Designing a nanobody against ACR

The target is ACR, a protein from Actinomycetota, and the sequence used here may be a single domain of it. The binding site spans one face of a helix, neighbouring strands rich in glutamate, and an acidic loop.

Target sequence: MSESIDFGSVTHFTVGTLGEPGHRVFLLQAGSGSLILTVKVEKTQVLALIQGLAAAVEELPRPHELAGDQVLIGDLTPQWVVGSIEIEVDSITELIEVELEELVAEDEEPDSARFIITREQAAQFAITATRLVERGRPPCPLCGYPLDPEGHSCPRTNGHRAPSL

The binder is a nanobody of 122 residues, starting from this sequence: EVQLVESGGGLVQPGGSLRLSCAASGFFFFMRRMSWVRQAPGKGLEWVADILDNGGIKYYVDSVKGRFTISRDNAKKSLYLQMNSLRAEDTAVYYCARRPIGVRGDPNADHRGQGTLVTVSS

Backbone model:
């Protein structure tokens, strides 16, 4: 039996990974208080969200406030696998509406979740998601930590500059 | 301010092909569910196809499966319908449509273009 859940405005909205490099599972969370949706997403969907939320942010006025970084919390067992994502920007309320639909066979009814985020939450999500995608970069040949363009804190350099991308 | 402008219709013989285009403006197009619907002469609106995400997920009414392909170009804010193996029963005015967020399969849209006529006749 399928269910549609409307969370309204949420205070928690982030993406994270579980597992080892090369075999990571991406999880998306949204919710408020004790009511947190955890769902599985594919890397291609995360990349689409980065682009879509960045585009949405560009359509809205830039406030001076910043959203805080968020991490996965609570039970990380995904409730379902996301099959599709839809975004709408409301220029009057200056809010972004997101709908996630479950991946199901063509003749089945998907579960779904709808929630509202701020411009700041969307921007922070895109930043967090970009970092996660970039962590799939090649491992450092000295310490095994993922390489990034700014370098990393490498325990094997003994004071020399760490390898970077 | 929302505008949807269809083009590419015309007269074609059975078995022929046409490609319809829709230029969208005045709303956030990226990752918005978009649809093609059609209205045959003297008939009501019929849903034809949906496209979701960046174009990775597509649904079709049974009568067009295998013959029609919906696609989108988010950079150009454009929606397309490639129609192959056309039949007389495909004769209709074709509309590009946008639905309220989260609505599936419903031919009633919150915005619809003026349409482009496709006539399939010998």

Each trial applies one or more changes to the parent, meaning the best design so far. All structures, and all verdicts on whether a change helps or harms binding, are computed rather than measured. Residues are numbered sequentially along each chain, not by an antibody scheme, and changes are always in the binder.

Trial 1. D53Q replaces a CDR2 aspartate that rests against target S84 and hydrogen bonds to the backbone of target I85. The change appears strongly detrimental to predicted binding. The variant has no reliable placement on the target, so its contacts cannot tell us why the longer, neutral side chain fares badly in this parent.

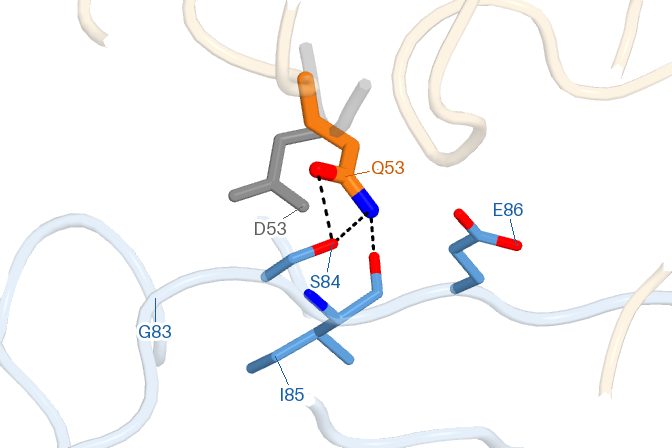
D53Q beside target G83, S84, I85 and E86, with the old side chain gray, the new one orange and target residues blue. Dashes in these pictures mark polar contacts in a single prediction; the text goes by what most predictions agree on, which may be fewer bonds.

Trial 2. R104W puts tryptophan in place of a CDR3 arginine lying against target P110. The prediction is a step back from the parent, with no trustworthy bound arrangement. Tryptophan can stack on proline, but this proline sits in an acidic loop, which may favor a positive charge.

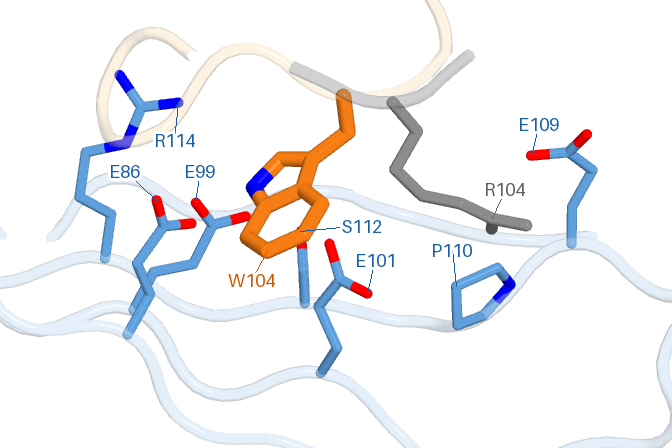
R104W overlaid on the parent's pose, near target E101, E109 and P110.

Trial 3. F28L shrinks a CDR1 side chain that sits against target A55, A56 and E59 in the helix, along with I87 and V89. The change stabilizes the modelled complex and is carried forward. Leucine only grazes those residues and target G52. Elsewhere, binder D53 settles against target I85, while binder R104 leaves target P110. Less bulk beside the helix may let the nanobody sit more comfortably along the strand.

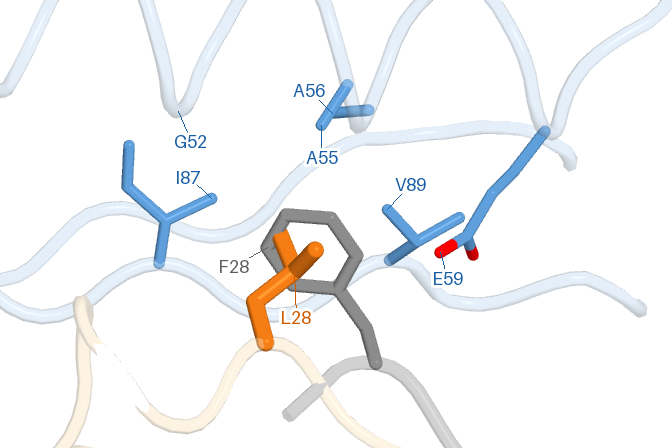
F28L among target G52, A55, A56, E59, I87 and V89.

Trial 4. L28Y and F30Y place two tyrosines in CDR1, where L28 brushes the helix and F30 lies over target Q51 and G52. Introduce both and you get a steep decline in predicted binding. No dependable pose emerges. The restored bulk at 28 or the added hydroxyls may suit this largely nonpolar patch poorly, but neither change is tested alone.

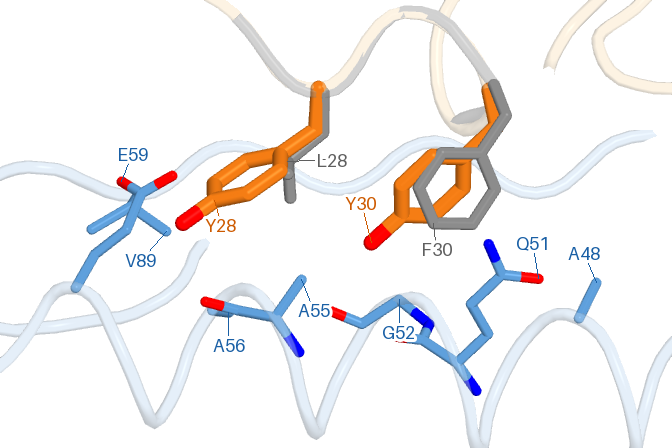
L28Y and F30Y overlaid on the parent's pose, near target Q51, G52, A55 and A56.

Trial 5. L28I reshapes the lightly touching leucine, while R32F replaces a CDR1 arginine that forms salt bridges with target E86 and E88. Predicted target engagement is greatly reduced relative to the parent, and the binder's position becomes uncertain. Phenylalanine cannot pair with glutamates, which is a plausible cause, though the branched isoleucine may contribute.

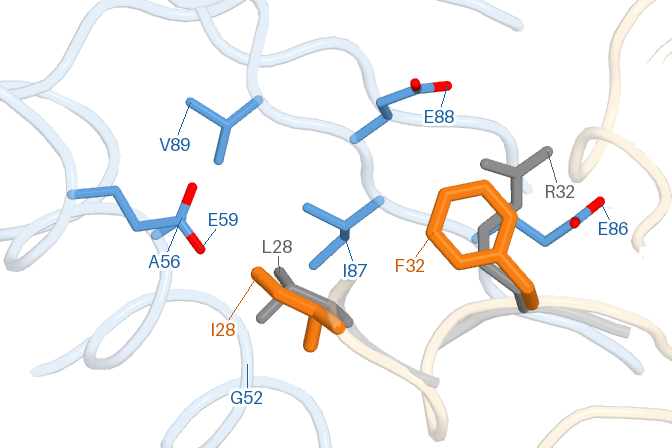
L28I and R32F overlaid on the parent's pose, near target A56, E86, I87 and E88.

Trial 6. I101H alters a CDR3 isoleucine nestled against target E86, I87, E88, E97 and E99. Expected affinity stands below that of the parent. Histidine hydrogen bonds to target E86 and E99 but gives up the other contacts. Among other shifts, binder R104 trades a salt bridge with target E101 for hydrogen bonds to the loop backbone. Glutamates have nonpolar stems, and covering them broadly may be worth more here than bonding to their tips.

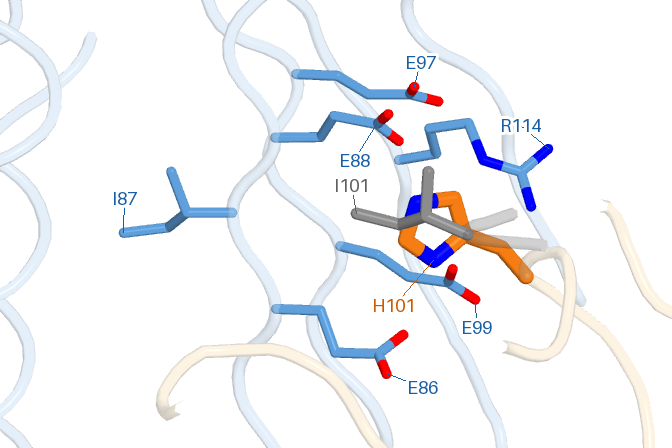
I101H among target E86, I87, E88, E97 and E99.

Trial 7. Y59S trims a CDR2 tyrosine touching target E106, and G102Y adds a ring to a CDR3 glycine whose backbone hydrogen bonds to target E99. The pair appears very harmful to predicted binding. There is no credible pose to inspect. Lost packing at 59, crowding at 102, or both could be responsible.

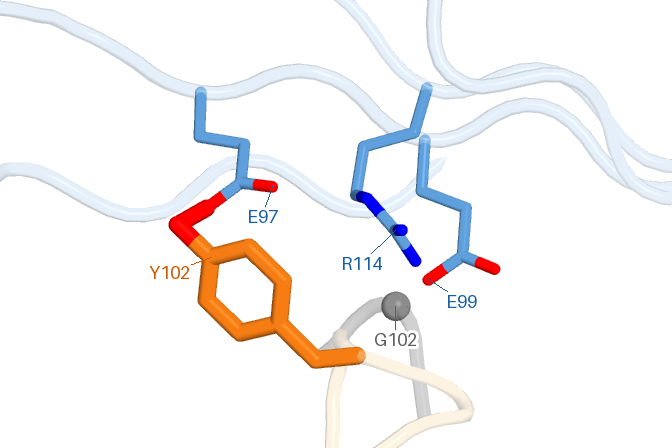
G102Y near target E97, E99 and R114.

Trial 8. D53Q returns, now in the parent carrying L28, where D53 hydrogen bonds to target S84 and the backbone of target I85, and also leans on I85. The computed result is about the same as the parent, which stays in place. Glutamine keeps both hydrogen bonds, suggesting that the negative charge is dispensable here. Set beside trial 1, this shows how much a change's predicted effect can depend on the rest of the binder.

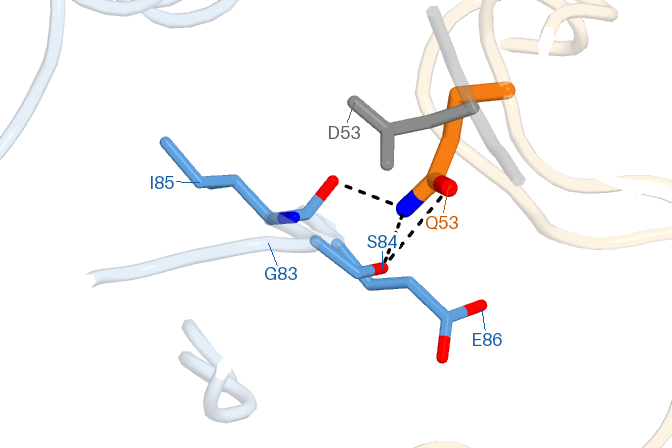
D53Q beside target G83, S84, I85 and E86.

Trial 9. R33L replaces a CDR1 arginine that forms a salt bridge with target E101 and holds target E86 through packing and a backbone hydrogen bond. The change severely destabilizes the modelled complex. The nanobody adopts a different pose, with L33 against target E134. Leucine offers nothing to offset the clustered negative charges, which probably makes the original site less attractive.

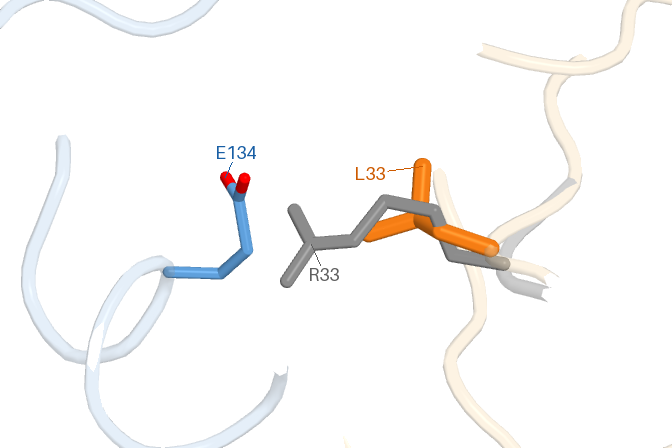
R33L near target E134, with the parent overlaid on the variant's pose.

Trial 10. R99P and D106S alter two CDR3 residues, neither in lasting contact with the target. Make these changes and you get a large improvement in predicted binding, so both are carried forward. The new residues make no lasting contact either. Binder R104 regains target P110, and binder G102 loses its hydrogen bond to target E99, which hardly explains the gain. The loop may be better shaped for binding, perhaps stiffened by proline, but the credit belongs to the pair.

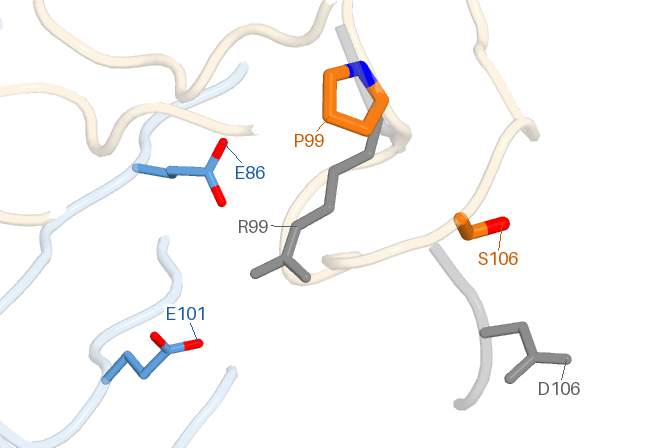
R99P and D106S, shown with target E86 and E101.

Trial 11. F30W enlarges the ring lying on target A48, Q51 and G52. Alongside it, R33N shortens the arginine that now hydrogen bonds to target S84 and pairs with target E86 and E101. Modelled engagement falls far short of the parent's, without a convincing pose. Losing the charge at 33 would fit trial 9, although tryptophan may also crowd the helix.

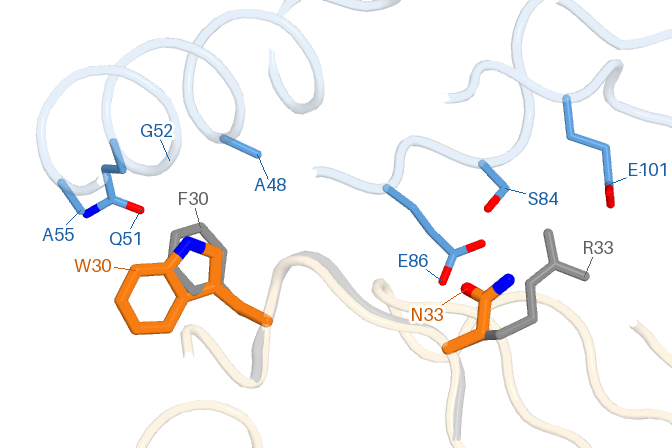
F30W and R33N overlaid on the parent's pose, near target Q51, G52, E86 and E101.

Trial 12. R104V puts a small, branched side chain where arginine forms a salt bridge with target E101 and rests on target P110. Predicted affinity stands far below that of the parent. The variant cannot be placed with confidence. Valine has neither arginine's reach nor its charge, so it probably cannot maintain those contacts.

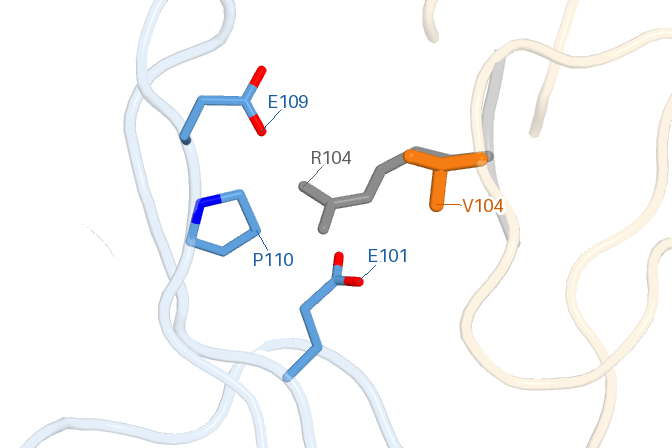
R104V overlaid on the parent's pose, near target E101, E109 and P110.

Trial 13. R104F exchanges the same arginine, with its contacts to target E101 and P110, for a flat aromatic ring. The change appears highly detrimental to computed binding. The nanobody docks differently, with F104 against target E134, Y145 and P146. As with tryptophan, size seems a poor substitute for charge beside the acidic loop.

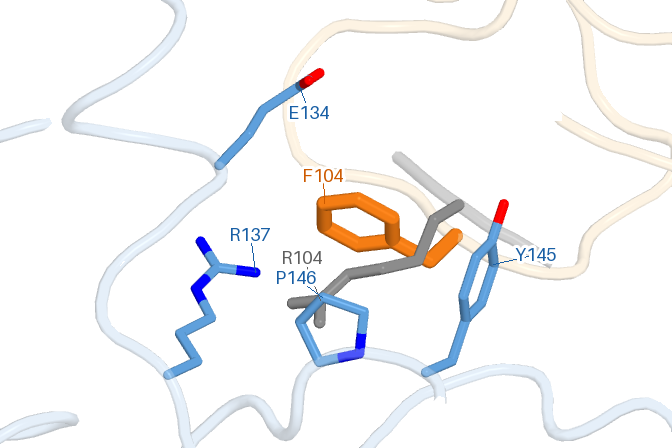
R104F near target E134, Y145 and P146, with the parent overlaid on the variant's pose.

Trial 14. L52N swaps a CDR2 leucine touching target S84 for a polar residue of similar size. The prediction is an improvement on the parent, and the change is carried forward. Asparagine hydrogen bonds to target S84 and the backbone of target G83, and binder I57 gains contact with that glycine. Binder R33 and D53 give up their own hydrogen bonds to S84. An amide likely suits this polar stretch of strand better than a hydrocarbon does.

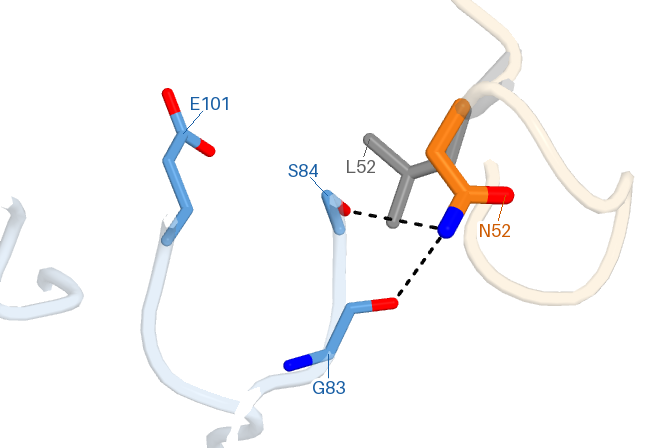
L52N beside target G83, S84 and E101.

Trial 15. R104Y brings a ring with a hydroxyl to the position where arginine now pairs with target E101 and E109 while touching P110. The change greatly destabilizes the predicted complex, leaving no well-defined pose. A hydroxyl can donate a hydrogen bond, but it apparently cannot stand in for a positive charge between two glutamates.

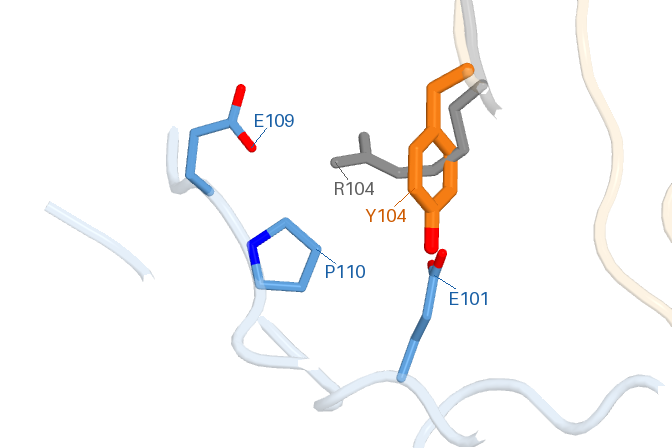
R104Y overlaid on the parent's pose, near target E101, E109 and P110.

Trial 16. R32N replaces the arginine paired with target E86 and E88, and G102Y replaces the glycine whose backbone now hydrogen bonds to target E86. Introduce them together and predicted binding declines sharply. No reliable contacts can be read. Lost salt bridges and a crowded CDR3 are both reasonable explanations, and this trial cannot separate them.

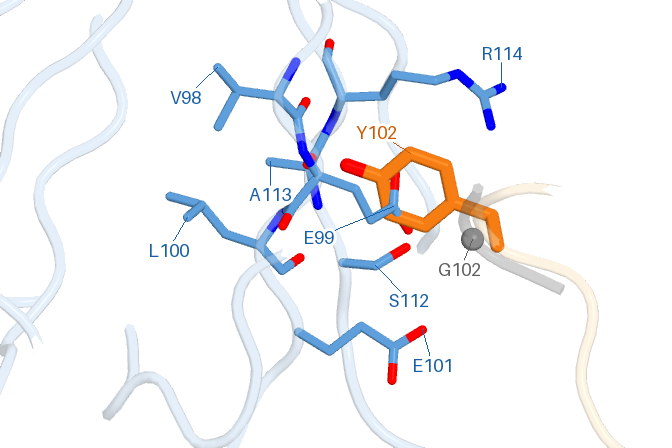
G102Y overlaid on the parent's pose, near target E99, E101, S112 and R114.

The best design overall carries F28L, L52N, R99P and D106S. It is predicted to bind far better than the starting design, and its interface is modelled with confidence.

Final sequence: EVQLVESGGGLVQPGGSLRLSCAASGFLFFMRRMSWVRQAPGKGLEWVADINDNGGIKYYVDSVKGRFTISRDNAKKSLYLQMNSLRAEDTAVYYCARPPIGVRGSPNADHRGQGTLVTVSS

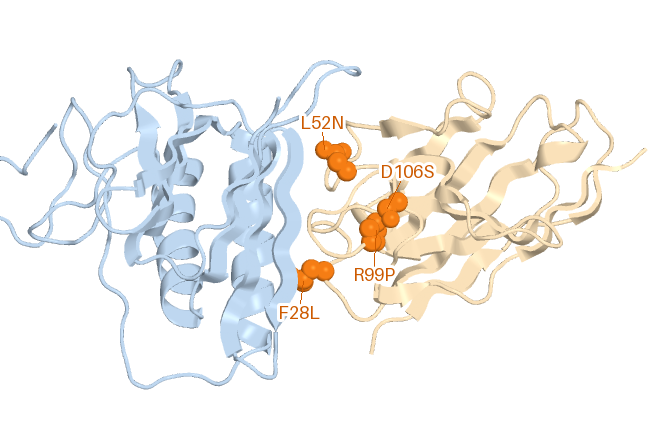
The whole final complex, with the target pale blue, the binder pale orange and side chains that differ from the start as orange spheres.

The predictions favor a binder that meets this target's glutamates with long, positive side chains. Binder R33 pairs with target E86 and E101, and binder R104 with target E101 and E109. Every replacement tried at either position lowers predicted binding. Binder R32, paired with target E86 and E88, looks worth keeping too, though it is only changed alongside other residues. One possible mismatch remains untested, since binder D110 lies close to the like charge of target E88.

Along the target's strands, the modelled interface combines hydrogen bonds with nonpolar cover. Binder M31 pairs backbone to backbone with target I87, binder N52 and D53 bond to the stretch from target G83 to I85, and binder I101 spreads across the glutamate-rich surface. Asparagine is preferred to leucine at 52, and isoleucine to histidine at 101. Beside the helix, binder F30 supplies packing, while position 28 does better with leucine than phenylalanine despite making little contact. Within CDR3, P99 and S106 are favored as a pair, without any steady target contact.

The predictions argue most clearly against trading the interface arginines for neutral side chains, whether small or aromatic. They also suggest caution with added bulk at binder positions 30 and 102, although that evidence comes only from paired changes.